# Editing a minibinder against archaeal inosine-5-monophosphate dehydrogenase

Target sequence: MDKVSKIMSKKVKTVSKDDIAVTAAKTMLNKNVSCVVVVDRGIVEGIVTERDLAVKILSHKNRASDVKVEDIMTSPVFTLSPDKDVYYCSEIMRKNGIKKLPIVRGKRLVGIVTQTDILDYFRDQRKKFVLKHLSREHRKSYPVV

Starting binder: MSDEEYIKEQVKDMTDEQIEQGLRNMLNDPDFMKNLLKGAGDELSPEEMEEFREKLYKVYVREVKEIKNE

Computed backbone of the complex, before any changes:
Amino acid sequence: MDKVSKIMSKKVKTVSKDDIAVTAAKTMLNKNVSCVVVVDRGIVEGIVTERDLAVKILSHKNRASDVKVEDIMTSPVFTLSPDKDVYYCSEIMRKNGIKKLPIVRGKRLVGIVTQTDILDYFRDQRKKFVLKHLSREHRKSYPVV
Amino acid sequence: MSDEEYIKEQVKDMTDEQIEQGLRNMLNDPDFMKNLLKGAGDELSPEEMEEFREKLYKVYVREVKEIKNE
């Protein structure tokens, strides 16, 4: 089974828990990322997603620029080693309802895995299996749909 | 009630067009943007502000529609 390091995104953006929430929103939009990892002194403290920001703003109809990242972040968060296999990662994320999982080596943030990354990985593995075992006649019998 | 459940309840009977228009109206409201950015908006040119508003619109439309359909 492939390791998490093979599928993880290394383009992980971070913010401080003491930053205002607008900083997280600007980072996500400007860097084209759907989440930022919250760190304090190099240690992962939480995560903020586009959904978390949207939900908070829309639910409360009020916003203040002094809302802190720590007030909206998901904390604590699960983390996982890049040396774990993708199946193990998938099961941790499924069991705990996790859509975004920070990947750490020791305490150092090295990447992030999303539910989409997991789904894409297994879809590609299924495609490879099917194509490897299809004969030419079997391919003609199974249209693309 | 979770924040997501609250949003879902608020939009459950809205069409996609109604959701889109409501979010557009909210983001075009100068008071909403002023409260959202509070001082930080002074750092943005009018072009940067419009770009930020449009990016927020796209994110909010996507997330609200996703919540509605869950």

Everything said here about structures and binding comes from computational prediction, not measurement.

## D3K + E63D

Compared with the starting design, D3K + E63D was predicted to bind worse. Neither binder settled into a reliable pose, so no contacts could explain the difference. The starting design remained the current lead.

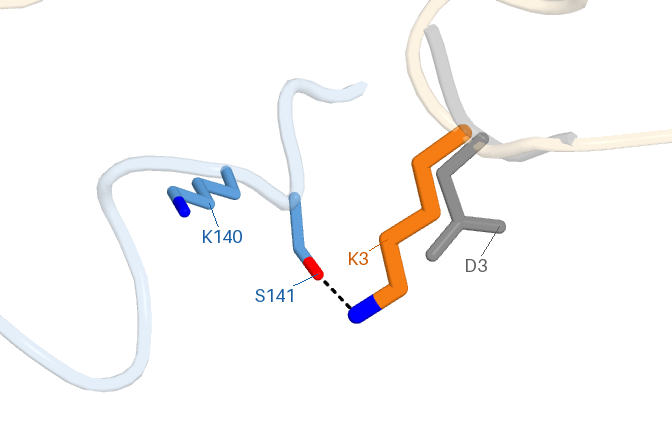
D3K near target Lys140 and Ser141, with the old binder overlaid on the new pose, the old side chain gray, the new one orange and target residues blue. Only one of the repeated predictions is pictured each time, with dashes for its possible hydrogen bonds; the description keeps to bonds found in a majority of the models.

## A40V

A40V was likely an improvement, and it became the current lead. The binder now had a defined pose, with Val40, in a loop, resting against target Val22. Valine's extra methyl groups may have supplied a hydrophobic contact beyond alanine's reach.

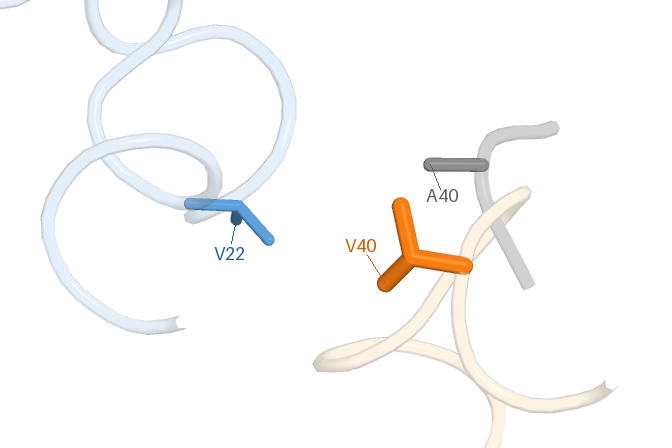
A40V with target Val22.

## F32L + R62M

The F32L + R62M mutant was predicted to perform far worse than the current lead. Binder Phe32, in helix 3, had lain against target Ile57 and Lys61, while Arg62, in helix 4, had formed a salt bridge with target Glu50. With both the ring and the charge gone, the pose became uncertain. Either loss could have been responsible.

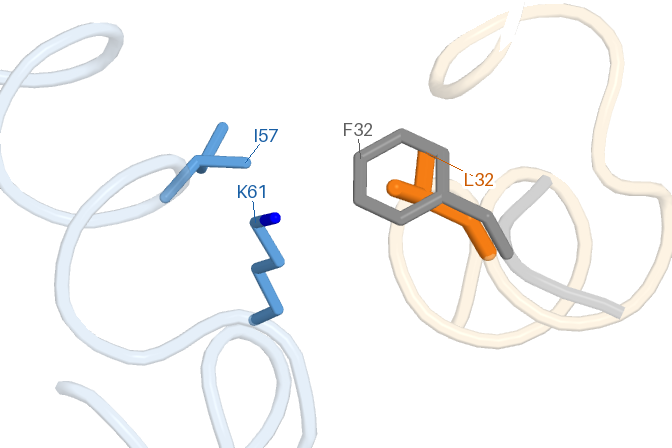
F32L with target Ile57 and Lys61, the mutant overlaid on the earlier pose.

## Y60F

Y60F was predicted to be a much stronger binder and became the current lead. Tyr60, in the binder's helix 4, had touched target Ala54 and Leu58. Phenylalanine kept both and added Ile57, which binder Phe32 ceased to touch. Burying a hydroxyl costs it its bonds to water, so this nonpolar patch probably suited the plain ring better.

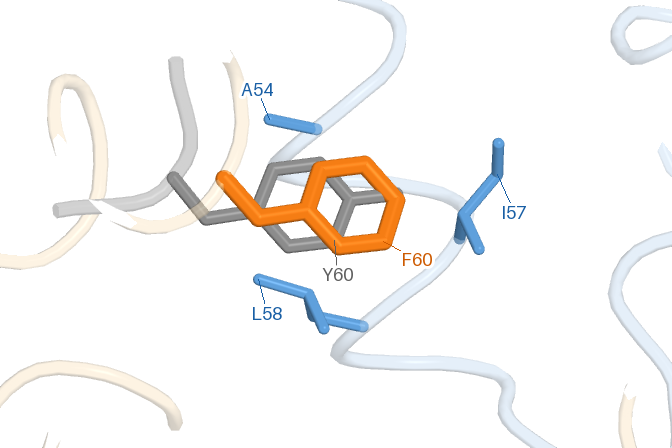
Y60F with target Ala54, Ile57 and Leu58.

## V40W + V59N

V40W + V59N came out weaker than the current lead in the prediction. The binder's bulky Trp40 lay against target Lys26 instead of Val22, while Asn59, in helix 4, touched target Glu50 as valine had. Losing the Val22 contact may have hurt, but neither edit was tested alone.

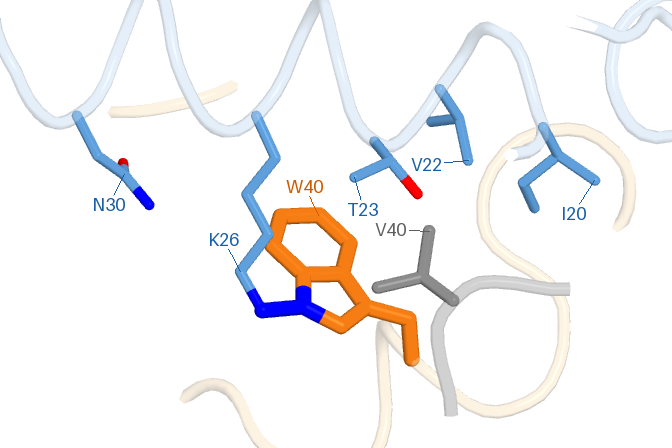
V40W with target Ile20, Val22, Thr23, Lys26 and Asn30.

## E4L + M26L + L44M

Given E4L + M26L + L44M, the model expected improved binding, and all three were carried forward. In the binder's helix 1, Glu4 had formed a salt bridge with target Arg51 and leaned on Val55, whereas Leu4 only grazed Val55. Binder position 26, in helix 2, switched from target Leu58 to Lys61, and loop position 44 still just brushed target Lys26.

Elsewhere, binder Asp3 gained a backbone hydrogen bond to target Ser59, and binder Phe52 reached target Ala25. A small resettling of the interface may have outweighed the lost salt bridge, though no single edit could be credited.

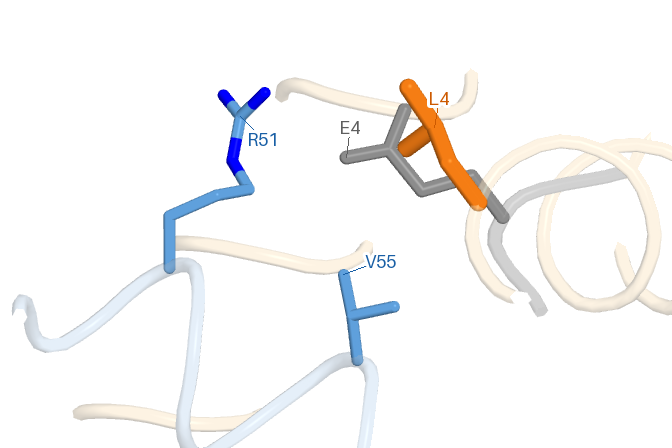
E4L with target Arg51 and Val55.

## E63D

Relative to the current lead, E63D alone was predicted to bind far worse. Binder Glu63, in helix 4, had lain against target Glu50, Arg51 and Ala54, forming a salt bridge with Arg51 despite the like charge of Glu50. Aspartate left no dependable pose. Being one methylene shorter, it may have kept the repulsion while losing the fit.

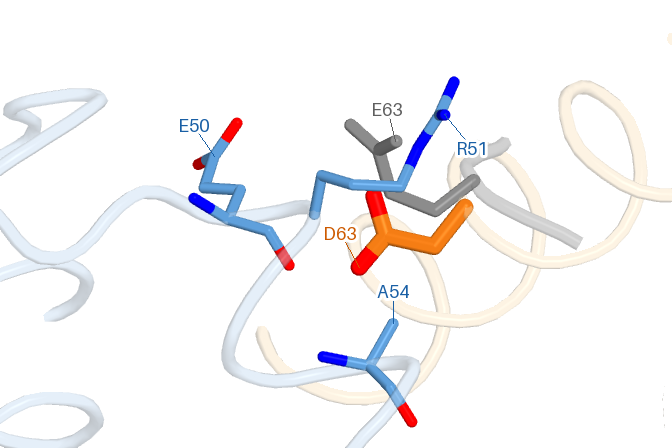
E63D with target Glu50, Arg51 and Ala54, the mutant overlaid on the earlier pose.

## S2T

S2T was likely a wash, and the current lead stayed. Neither serine nor threonine at this loop position near the binder's N-terminus made steady contact with the target.

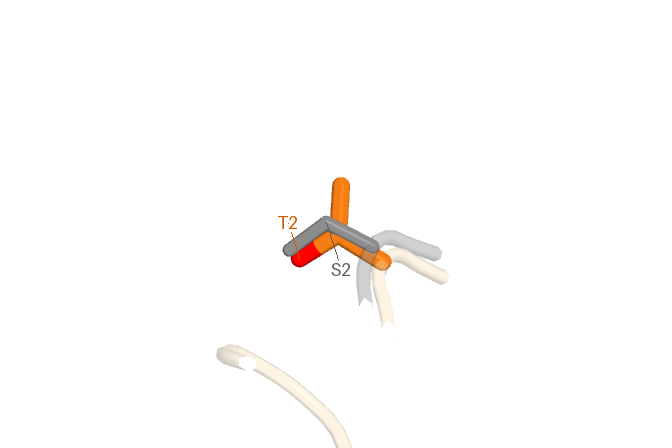
S2T, with no target residue close enough to draw.

## D3V

The D3V form was expected to perform far worse than the current lead. Binder Asp3, in helix 1, had made a salt bridge with target Lys56, a hydrogen bond to His60 and a backbone hydrogen bond to Ser59. Valine merely rested against target Val55 and Ser59, while binder Tyr6 and Ile7 lost target Ser59 and Leu58, respectively. Removing the polar anchor apparently loosened this end of the helix.

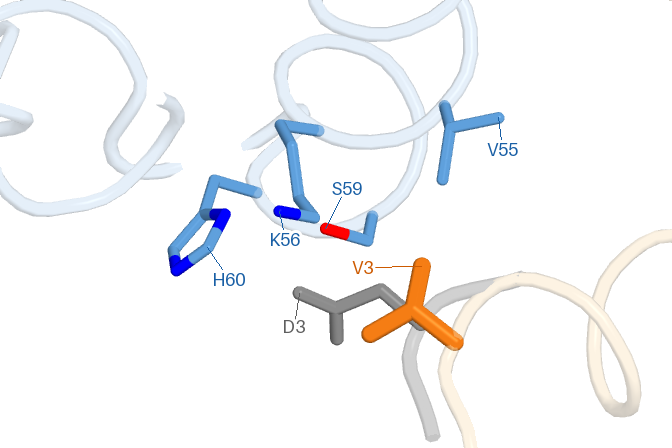
D3V with target Val55, Lys56, Ser59 and His60.

## L4Q

Built from the current lead, L4Q was predicted to be neither stronger nor weaker, and it was not kept. Where binder Leu4 had grazed target Val55, glutamine sat against it and hydrogen-bonded to Arg51. Binder Val40 also reached target Lys26. These additions brought no clear gain, perhaps because an exposed hydrogen bond largely replaces one with water.

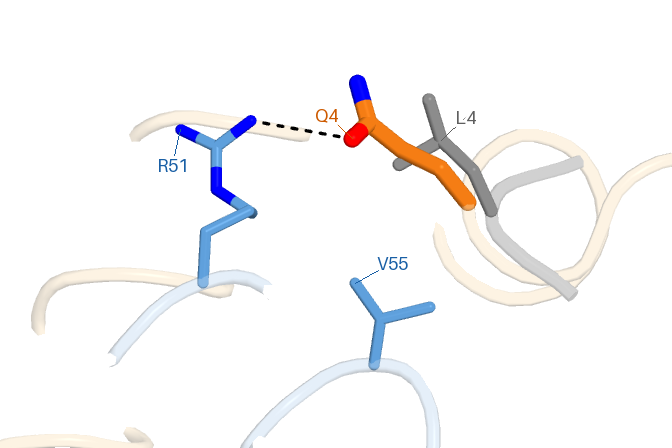
L4Q with target Arg51 and Val55.

## V40I

V40I and the current lead were about equivalent in predicted binding, so valine stayed. Binder Ile40 met target Val22 just as valine had, suggesting that either branched hydrophobic side chain was enough.

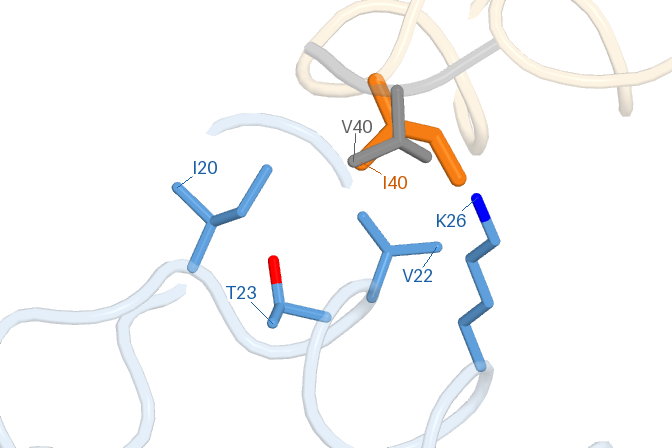
V40I with target Ile20, Val22, Thr23 and Lys26.

## E50D + E51D

With E50D + E51D, the model expected essentially unaltered binding, and the pair was dropped. These binder positions in helix 4 had no steady target contact before or after. Elsewhere, binder Val40 gained target Lys26 and binder Phe52 lost target Ala25.

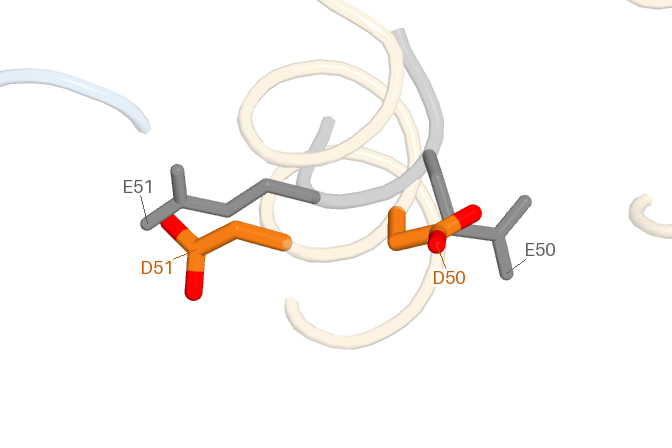
E50D + E51D, with no target residue close enough to draw.

## L27F + E63Q

L27F + E63Q was predicted to bind better and became the current lead. Binder position 27, in helix 2, had no steady target contact as either residue. Gln63 kept glutamate's place against target Glu50, Arg51 and Ala54, shedding both the repulsion from Glu50 and the salt bridge with Arg51.

Binder Asn35 gained hydrogen bonds to the backbone of target Ala64 and Ser65. Meanwhile, binder Lys55 lost its hydrogen bond to the backbone of target Leu29, and binder Glu66 and Ile67 lost their salt bridge and packing, respectively, with Arg51. Relief of the repulsion was a plausible cause of the gain, but an indirect effect of Phe27 could not be excluded.

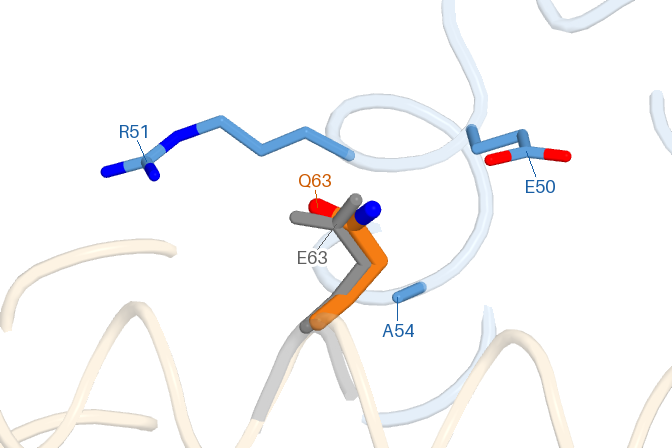
E63Q with target Glu50, Arg51 and Ala54.

## D3Y + N35Q + F60Y

D3Y + N35Q + F60Y was likely a major setback. Binder Tyr3 lay against target Leu58 and Ser59, without the salt bridge to Lys56. In helix 3, the longer Gln35 lost asparagine's hydrogen bonds and only skimmed target Arg63, Ala64 and Ser65. Binder Tyr60 hydrogen-bonded to the backbone of target Leu53 but gave up Ile57.

Binder Ile7 and Leu23 also lost target Leu58, which Phe32 picked up, and Leu26 lost target Lys61. The blame could not be divided, although tyrosine at position 60 had already fared worse than phenylalanine.

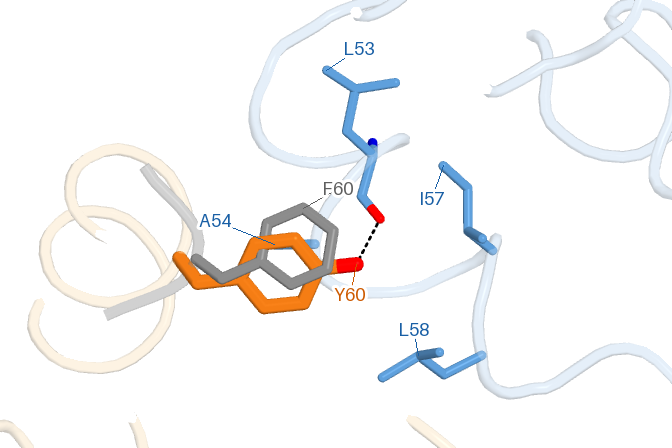
F60Y with target Leu53, Ala54, Ile57 and Leu58.

## D3L

In the prediction, the D3L form performed worse than the current lead. Binder Leu3 still touched target Lys56 and Ser59 but could not form aspartate's salt bridge, and neighboring Leu4 lost target Val55. As with valine, nonpolar contact seemed a poor substitute for a polar bond.

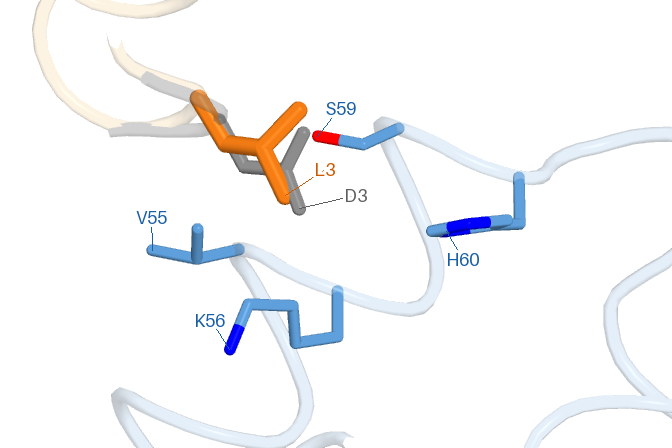
D3L with target Val55, Lys56, Ser59 and His60.

## Q63D

The Q63D mutant was predicted to be much the weaker binder. Binder Gln63 had fitted against target Glu50, Arg51 and Ala54, but the mutant adopted a different pose, with Asp63 just grazing target Lys127. Aspartate had now fared badly in place of both glutamate and glutamine, suggesting that length mattered as well as charge.

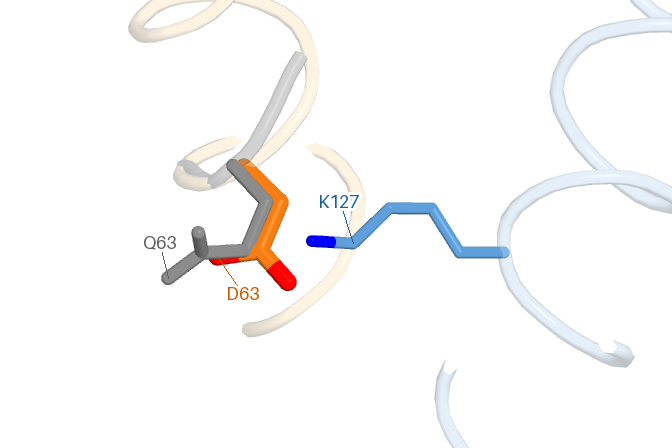
Q63D with target Lys127, the old binder overlaid on the new pose.

## K38E

K38E roughly matched the current lead in predicted binding and was not adopted. Binder Lys38, in helix 3, had rested against target Ser65, and glutamate hydrogen-bonded to it instead. This neutral partner evidently tolerated either charge.

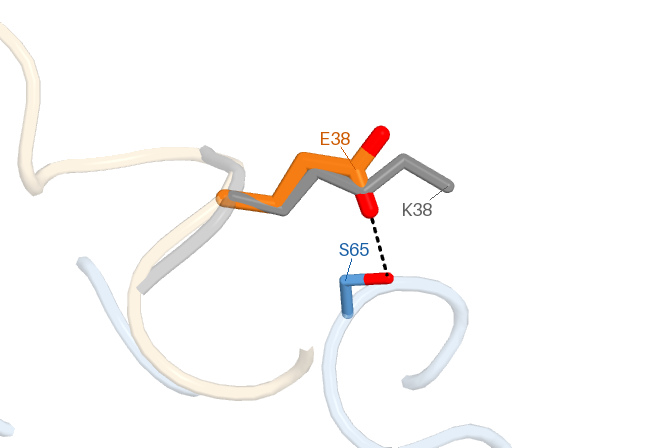
K38E with target Ser65.

## V40E + K55E + I67K

Given V40E + K55E + I67K, the model expected sharply diminished binding. Binder Val40 had touched target Val22 and Lys26. In helix 4, Lys55 had lain against target Leu29, and Ile67 had brushed target Arg51 and Val55. No reliable pose remained. An acid beside Val22 or a positive charge near Arg51 could have been costly, but the edits were not separated.

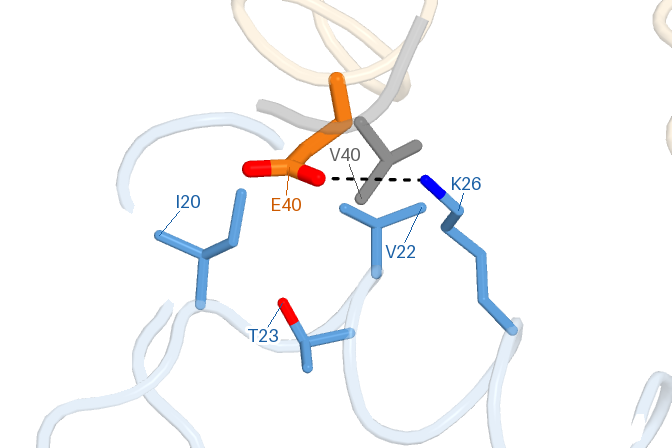
V40E with target Ile20, Val22, Thr23 and Lys26.

## D3Q

Against the current lead, D3Q was predicted to be about equivalent and was not kept. Binder Gln3 still touched target Lys56 and Ser59, replacing the salt bridge to Lys56 with a hydrogen bond. Leu4 lost target Val55, as in D3L, yet predicted binding held up. A polar partner for Lys56 therefore seemed to matter more than a negative charge.

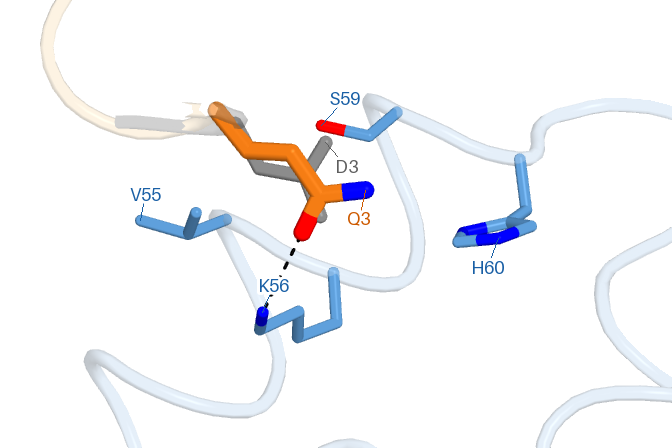
D3Q with target Val55, Lys56, Ser59 and His60.

## What this target wants from a binder

The best design carried E4L + M26L + L27F + A40V + L44M + Y60F + E63Q. It had a confidently modelled interface and was predicted to bind far better than the starting design.

Final binder: MSDLEYIKEQVKDMTDEQIEQGLRNLFNDPDFMKNLLKGVGDEMSPEEMEEFREKLYKVFVRQVKEIKNE

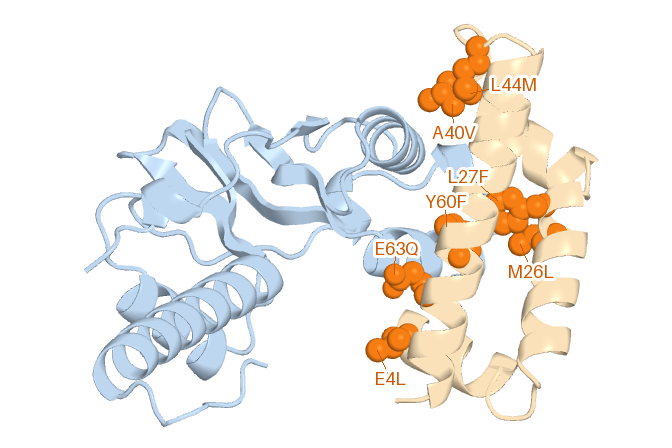
The final complex, with the target pale blue, the binder pale orange and side chains differing from the start as orange spheres.

The predictions favored nonpolar cover for target Leu53, Ala54, Ile57 and Leu58, centered on binder Phe60 and flanked by Ile7, Leu23, Phe32 and Leu36. A second patch, around target Val22, Ala25, Lys26 and Leu29, took binder Phe52, Leu56 and a valine or isoleucine at position 40.

Around these patches, they favored aspartate or glutamine at binder position 3 for target Lys56, and a side chain of glutamine's length, perhaps best uncharged, at position 63. The best design also had Asn35 bonded to target Ala64 and Ser65, and salt bridges from binder Glu43, Arg62 and Glu70 to target Lys26, Glu50 and Arg51, respectively, though none was tested alone. Binder positions 2, 4, 38, 50 and 51 tolerated the substitutions tried.

The clearest things to avoid in the binder, by these predictions, were aspartate at position 63, tyrosine at position 60 and a nonpolar side chain at position 3.